A nanobody against a bacterial molybdopterin synthase sulfur carrier subunit

Target, the sulfur carrier subunit: MHVTVRLFARLRELTGAAELTRELPDGATVGAAWESLARDFPSLTAYTASVSCAVNEEYSRPSHRLEDGDEIAFLPPVSGG

Starting nanobody: QVQLQESGGGLVQPGGSLRLSCAASGRTSSIYPTSWFRQAPGKEREFVATAVVRSGRTFYADSVQGRFTVSRDNAKNTVYLQMNSLKPEDTAVYYCAITVELRRDRYRAYWGQGTQVTVSS

Predicted starting complex, target first:
């Protein structure tokens, strides 16, 4: 299946990409999408414990199961340094 | 197609300094963030630092903030990690990783083989 991943704030800066099309196995979760992305962009691993997820503009847990054509947003925590 | 070579590791006393280098070779049509990771024996690999090509911004793990500095020499396709005020807890194998855009929306991470840093009296 194919999903659109949108990256915001520092995640966009760390990857240099605001939006990516990702291919995932059917039945993949939001968490699996993050892990796949972090495999290709190792700099993202620093945010694995703190990243927030939304699917089709609704807040989602990492266990949420994705469907073909879904749009996933990953957002870093808002806390400053 | 892309190859990474770390160098600069070694044995150093507490409080000393080392400078690691990560040189990229091969076809790199664009170079995305270069990151440093480390793995101590019996521990999981952990993030150390990242240099973002486009903005020039840098990001550091809390444990190295203020002691380590990452920098980039684009002419040589090389990223450096300057490690100052080294502590025994910094002992690890250090790896660099780079993300390369192979074609539109196709990315791949490449990892070096690692270089050993040992901080001991």

The site lay on the target's helical residues R10 to T15 and D40 to A46, extending to strand residue L20. Nanobody P33, T50, V52 and F59 gathered around target L14, and R57 formed a salt bridge with target E13. CDR3 residues T99, Y107 and A109 lay along target D40 to P42, while framework F37 and W111 also met target P42.

All structures and binding outcomes here were predicted by computer, and none was measured in an experiment. Numbering runs sequentially along each chain and follows no antibody scheme. Every change was made to the nanobody and compared with the current lead, initially the starting design.

1. F59L + A97F gave a much poorer predicted binder. In CDR2, F59 had rested against target R10 and L14, and in CDR3 the small A97 had met target P42. The variant could not be placed reliably. Either losing the first ring or crowding P42 with a new one could have been responsible.

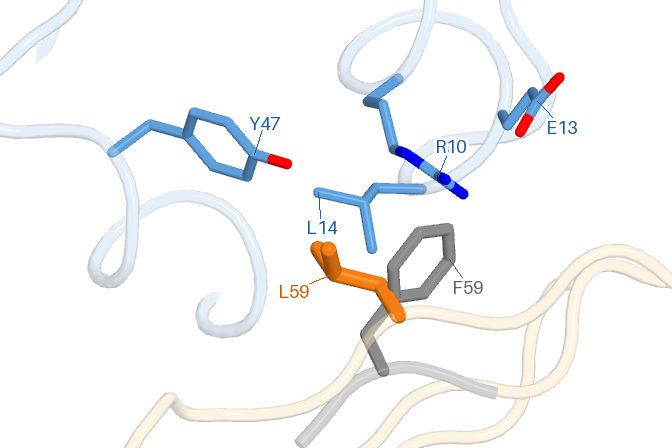
F59L near target R10, E13, L14 and Y47, with the old side chain in gray, the new one in orange and target residues in blue. Here and below, any dashes link polar atoms that lie close in one sampled model; the text goes by what most predictions agree on, which may be fewer bonds.

2. The predicted effect of P33T + R106E was positive, and the pair entered the current lead. In CDR1, proline had touched target L14 and T15, whereas threonine kept only T15. Neighbouring Y32 gained a hydrogen bond to the backbone of target G16, and V52 lost contact with target E13. Removing proline may have let the loop settle differently. Position 106 in CDR3 had no lasting contact in either form, but its charge reversal could also have contributed.

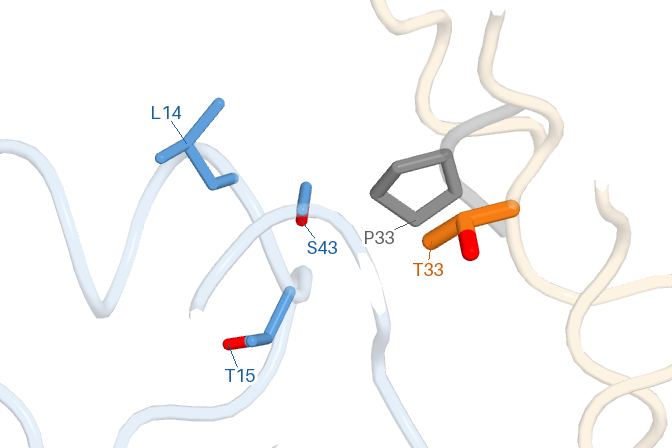
P33T with target L14, T15 and S43.

3. F59R + R108K had a strongly negative predicted effect. F59 had covered target R10, E13 and L14, while R108 in CDR3 only grazed target D40. No dependable binding pose emerged. Lysine preserved the charge at 108, so suspicion fell more on arginine at 59, which would put a positive charge beside target R10 and remove a nonpolar partner for L14.

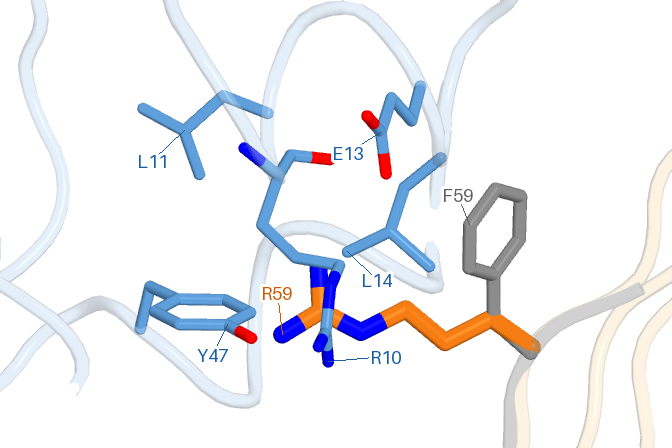
F59R laid onto the earlier design's pose, with target R10, L11, E13, L14 and Y47.

4. F59L + R108S left predicted binding about the same and was not kept. Leucine reached target R10, E13 and L14 as phenylalanine had, and serine brushed target D40 as arginine had. A nonpolar side chain without a ring apparently sufficed at 59, which made A97F the likelier cause of the loss in trial 1.

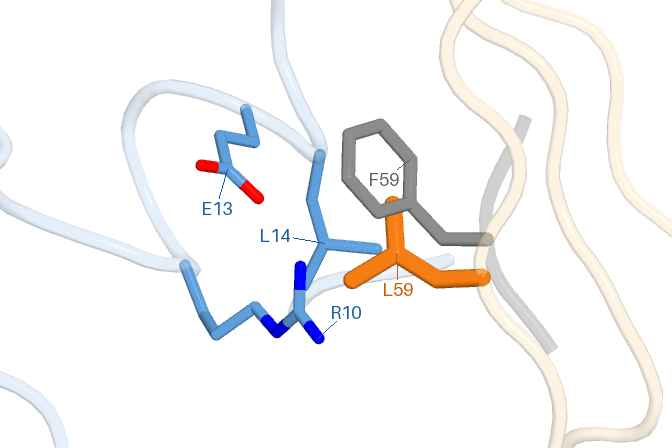
F59L with target R10, E13 and L14.

5. For T34E, the predicted effect was essentially neutral, and the current lead stood. Neither threonine nor glutamate at this CDR1 position made a persistent contact with the target, so the added charge seemed to have nothing there to attract or repel.

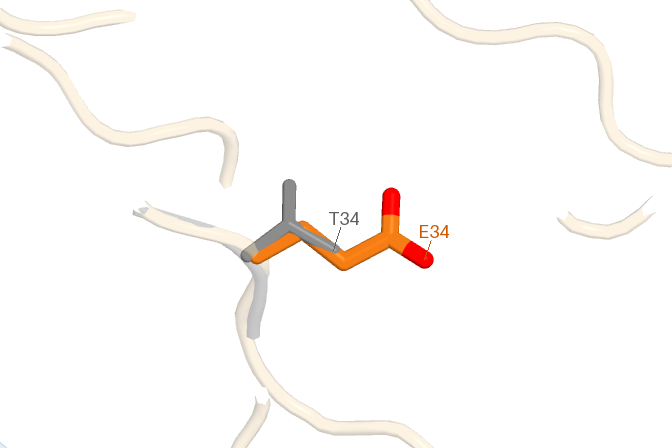
T34E, with no target residue close enough to be drawn.

6. Y107S + A109H made the nanobody a far poorer predicted binder. In CDR3, Y107 had spanned target L20, D40 and F41, and A109 had sat against target D40 and P42. The resulting pose was uncertain. Serine removed a broad aromatic surface while histidine added bulk where a methyl group had fitted, and either could have disrupted the interface.

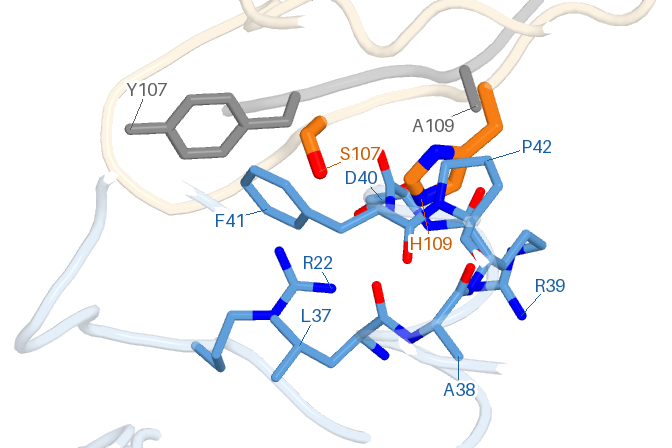
Y107S + A109H laid onto the earlier design's pose, with target R22 and L37 to P42.

7. With Y32A + A97Y, the predicted effect was large and negative. Y32 had touched target G16 and F41 and hydrogen bonded to the G16 backbone, while A97 lay just within reach of target P42. The variant found no convincing position on the target. As in trial 1, a large ring at 97 may have lacked room, though the loss of Y32 could not be excluded here.

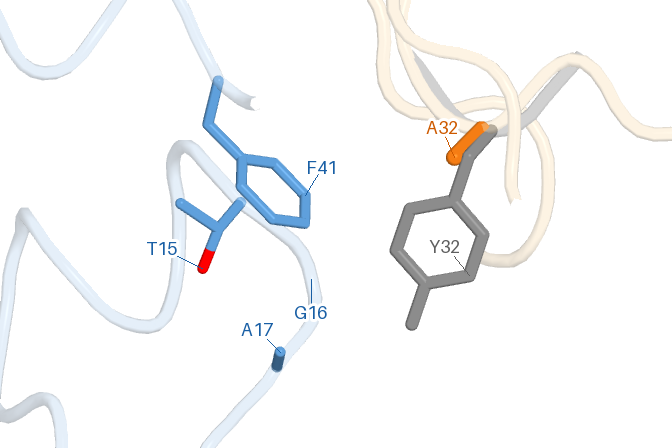
Y32A laid onto the earlier design's pose, with target T15, G16, A17 and F41.

8. R57N was neither a better nor a poorer predicted binder, and arginine stayed. This CDR2 residue had formed a salt bridge with target E13, whereas asparagine made no stable contact. The bridge evidently added little overall, perhaps because water competes for exposed charges and target R10 carried a like charge nearby.

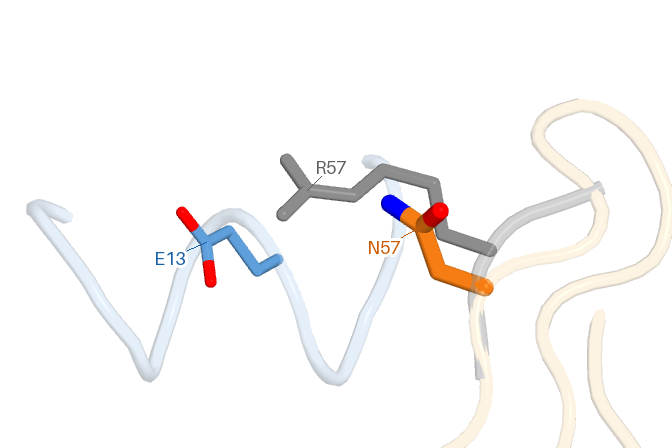
R57N with target E13.

9. S35G + A109I produced a much poorer predicted binder. S35 in CDR1 had only skimmed target S43, while A109 fitted against target D40 and P42. No trustworthy complex was obtained. Branched isoleucine may have been too large for alanine's place, although glycine could also have loosened the nanobody's own structure.

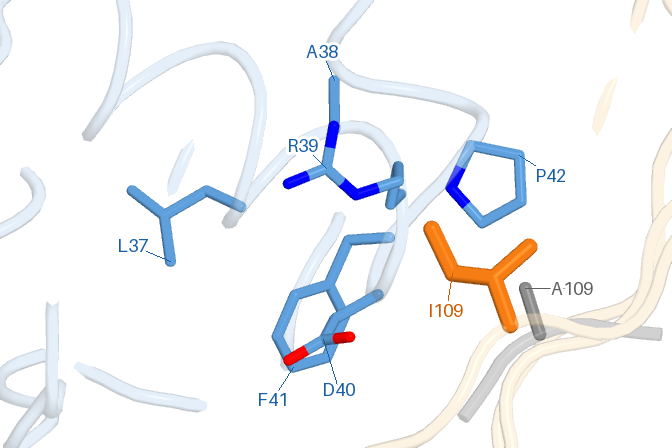
A109I with target L37 to P42.

10. R54S + Y107F yielded a better predicted binder, which became the current lead. In CDR2, R54 had lacked a regular partner, and serine lightly touched target G16. F107 retained tyrosine's contacts with target L20 and F41 but not D40. Meanwhile, Y32 lost its hydrogen bond to target G16 and its close contact with F41. A ring without a hydroxyl plausibly suited the nonpolar L20 and F41, but the gain could not be assigned to either change alone.

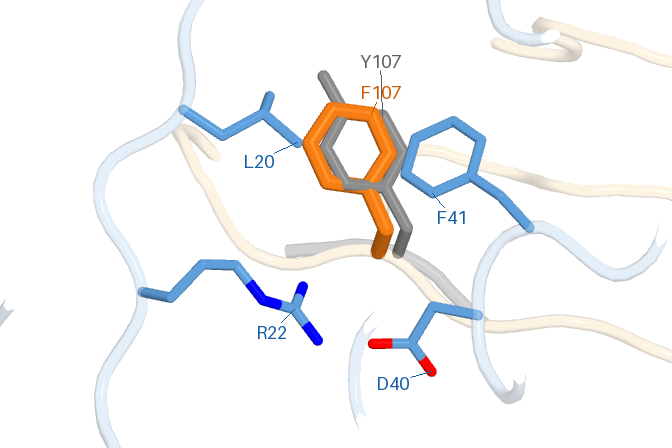
Y107F with target L20, R22, D40 and F41.

11. The predicted effect of T33Q + V53L was sharply negative. T33 had leaned on target T15, while V53 in CDR2 had no consistent target contact. The variant's placement was unreliable. Both changes lengthened a side chain, so glutamine may have crowded the interface or leucine may have disturbed the loop.

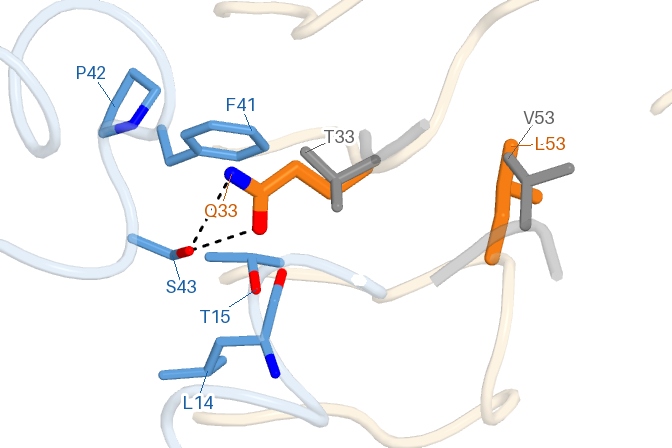
T33Q + V53L with target L14, T15, F41, P42 and S43.

12. D105Y + A109T was a far poorer predicted binder. D105 in CDR3 had made only glancing contact with target T21, and A109 had adjoined target D40 and P42. No clear pose remained. Every enlargement at 109 so far had accompanied a large loss, suggesting tight space, but each had come with a second change.

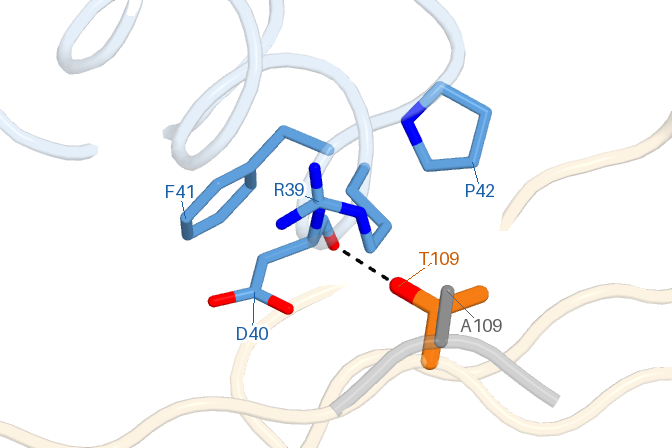
A109T with target R39, D40, F41 and P42.

13. Y32A alone had a positive predicted effect and was carried into the current lead. By now the tyrosine merely brushed target T15, G16 and F41. Alanine made no lasting contact, and framework F47 lost touch with target A46. These losses did not explain the gain, though removing a poorly engaged ring may have let the nanobody seat differently. In the new lead, D105 lay against target L20 and hydrogen bonded to the T21 backbone. The result also pointed toward A97Y as the problem in trial 7, although that trial had used an earlier lead.

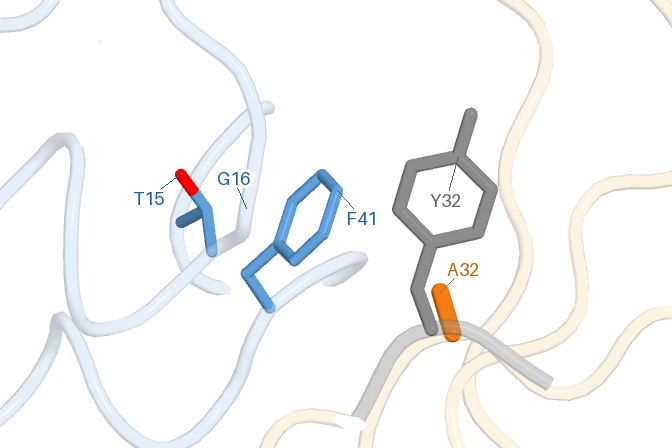
Y32A with target T15, G16 and F41.

14. For D105H + F107S, the predicted effect was heavily negative. Histidine still touched target L20, but its hydrogen bond went to the backbone of target E19 instead of T21. Serine at 107 kept target F41 and lost L20. The pair thus altered the link to the target's strand and removed the ring bridging two nonpolar residues, and both may have mattered.

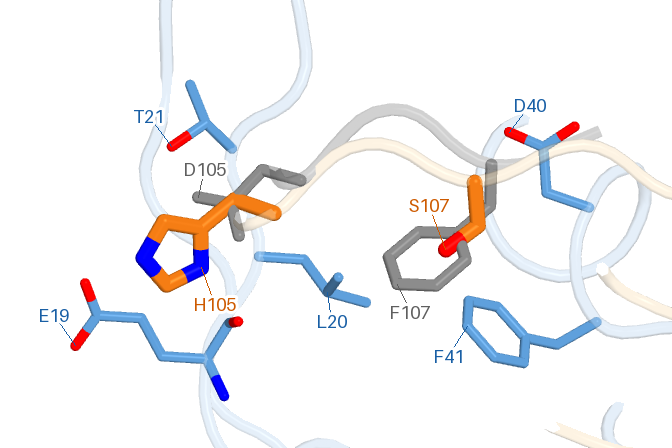
D105H + F107S with target E19, L20, T21, D40 and F41.

15. A much poorer predicted binder came from D105Y + F107R. D105 had engaged target L20 and T21, and F107 had covered target L20 and F41. The variant could not be positioned with confidence. Arginine would bring a charge onto a nonpolar patch, but its effect could not be separated from that of replacing the aspartate.

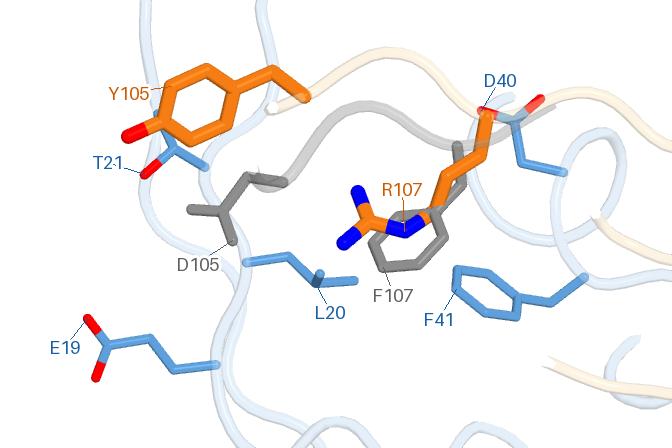
D105Y + F107R with target E19, L20, T21, D40 and F41.

16. D105Y by itself also had a strongly negative predicted effect. Tyrosine lay against target E19 and L20, and its backbone hydrogen bonded to that of target T21. F107 gained contact with target A17, and A109 gained a backbone hydrogen bond to target D40. The added contacts did not account for the loss, which suggested that aspartate's small size or charge mattered. This change might therefore have been enough to explain trials 12 and 15.

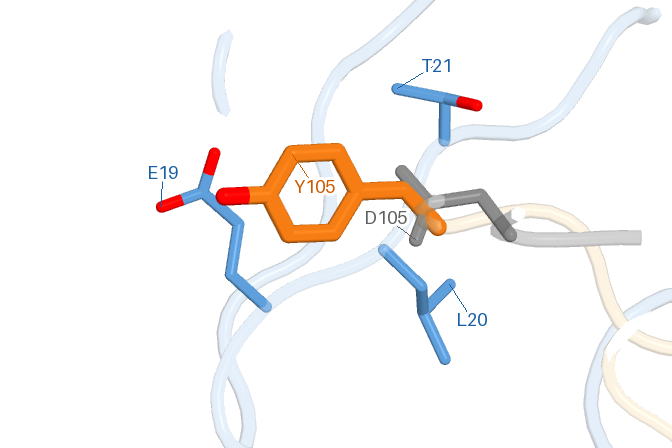
D105Y with target E19, L20 and T21.

17. T99Y + F107Y made a far poorer predicted binder. T99 in CDR3 had hydrogen bonded to the backbone of target D40 and touched F41, while F107 met target L20 and F41. No credible pose was found. Earlier leads had accommodated tyrosine at 107, so the likelier cause was a bulky ring replacing the compact, hydrogen-bonding threonine.

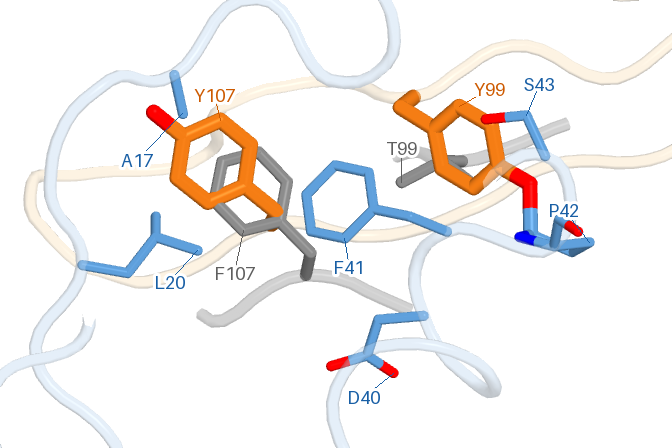
T99Y + F107Y with target A17, L20 and D40 to S43.

18. The predicted effect of V52Y was large and negative. Valine in CDR2 had nestled against target L14, and with tyrosine the complex had no well-defined arrangement. As the only change, it suggested that this position offered room for a small nonpolar side chain but not for a long aromatic one.

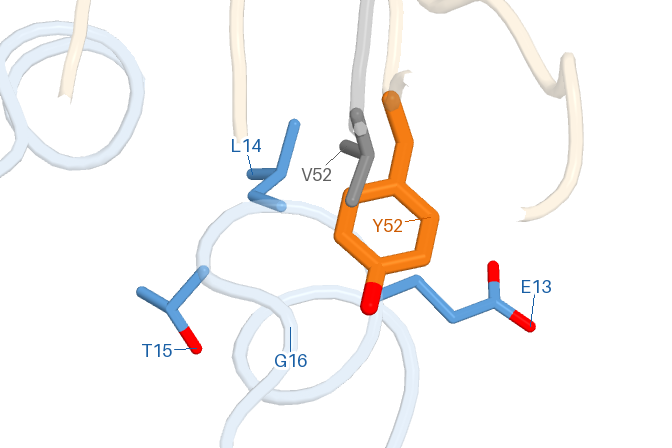
V52Y with target E13, L14, T15 and G16.

19. D105N + R108Y gave a much poorer predicted binder. Asparagine only grazed target L20 and T21, losing aspartate's hydrogen bond to the T21 backbone. Tyrosine at 108 stayed as marginal to target D40 as arginine had been. Since asparagine is close to aspartate in size, the result hinted that the carboxylate itself mattered, though R108Y may have shared the blame.

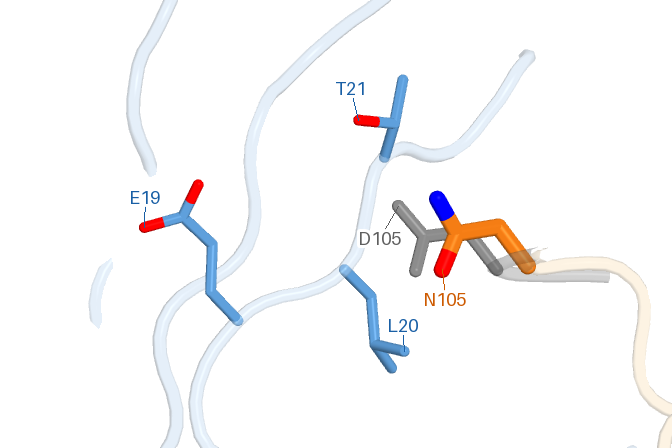
D105N with target E19, L20 and T21.

The best design overall came from trial 13 and carried Y32A + P33T + R54S + R106E + Y107F. It was a far better predicted binder than the starting nanobody, and its interface was modelled with confidence.

Final nanobody: QVQLQESGGGLVQPGGSLRLSCAASGRTSSIATTSWFRQAPGKEREFVATAVVSSGRTFYADSVQGRFTVSRDNAKNTVYLQMNSLKPEDTAVYYCAITVELRRDEFRAYWGQGTQVTVSS

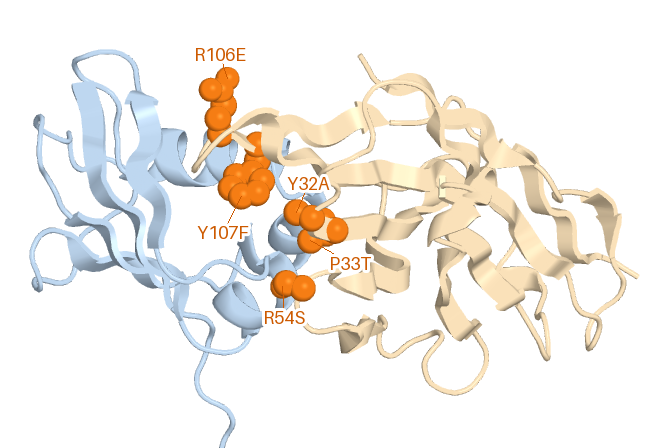
The whole final complex, with the target in pale blue, the nanobody in pale orange and side chains that differ from the start as orange spheres.

The predictions favored closely fitting nonpolar contacts on this target. Target L14 was served by compact V52 and by F59, where leucine also appeared acceptable. Target L20 and F41 suited the ring of F107, and target P42 was enclosed by F37, W111 and the small A109. Short polar side chains completed the interface: T33 touched target T15 and F41, T99 hydrogen bonded to the target D40 backbone, and D105 to the target T21 backbone. Alanine was preferred to tyrosine at 32, while the R57 salt bridge and the identity of residue 34 mattered little.

The clearest changes to avoid, each tested alone, were tyrosine at 52 and at 105. With less certainty, because they came in pairs, the predictions also disfavored other replacements of D105, larger residues at 33, 97, 99 and 109, arginine at 59, and serine or arginine at 107.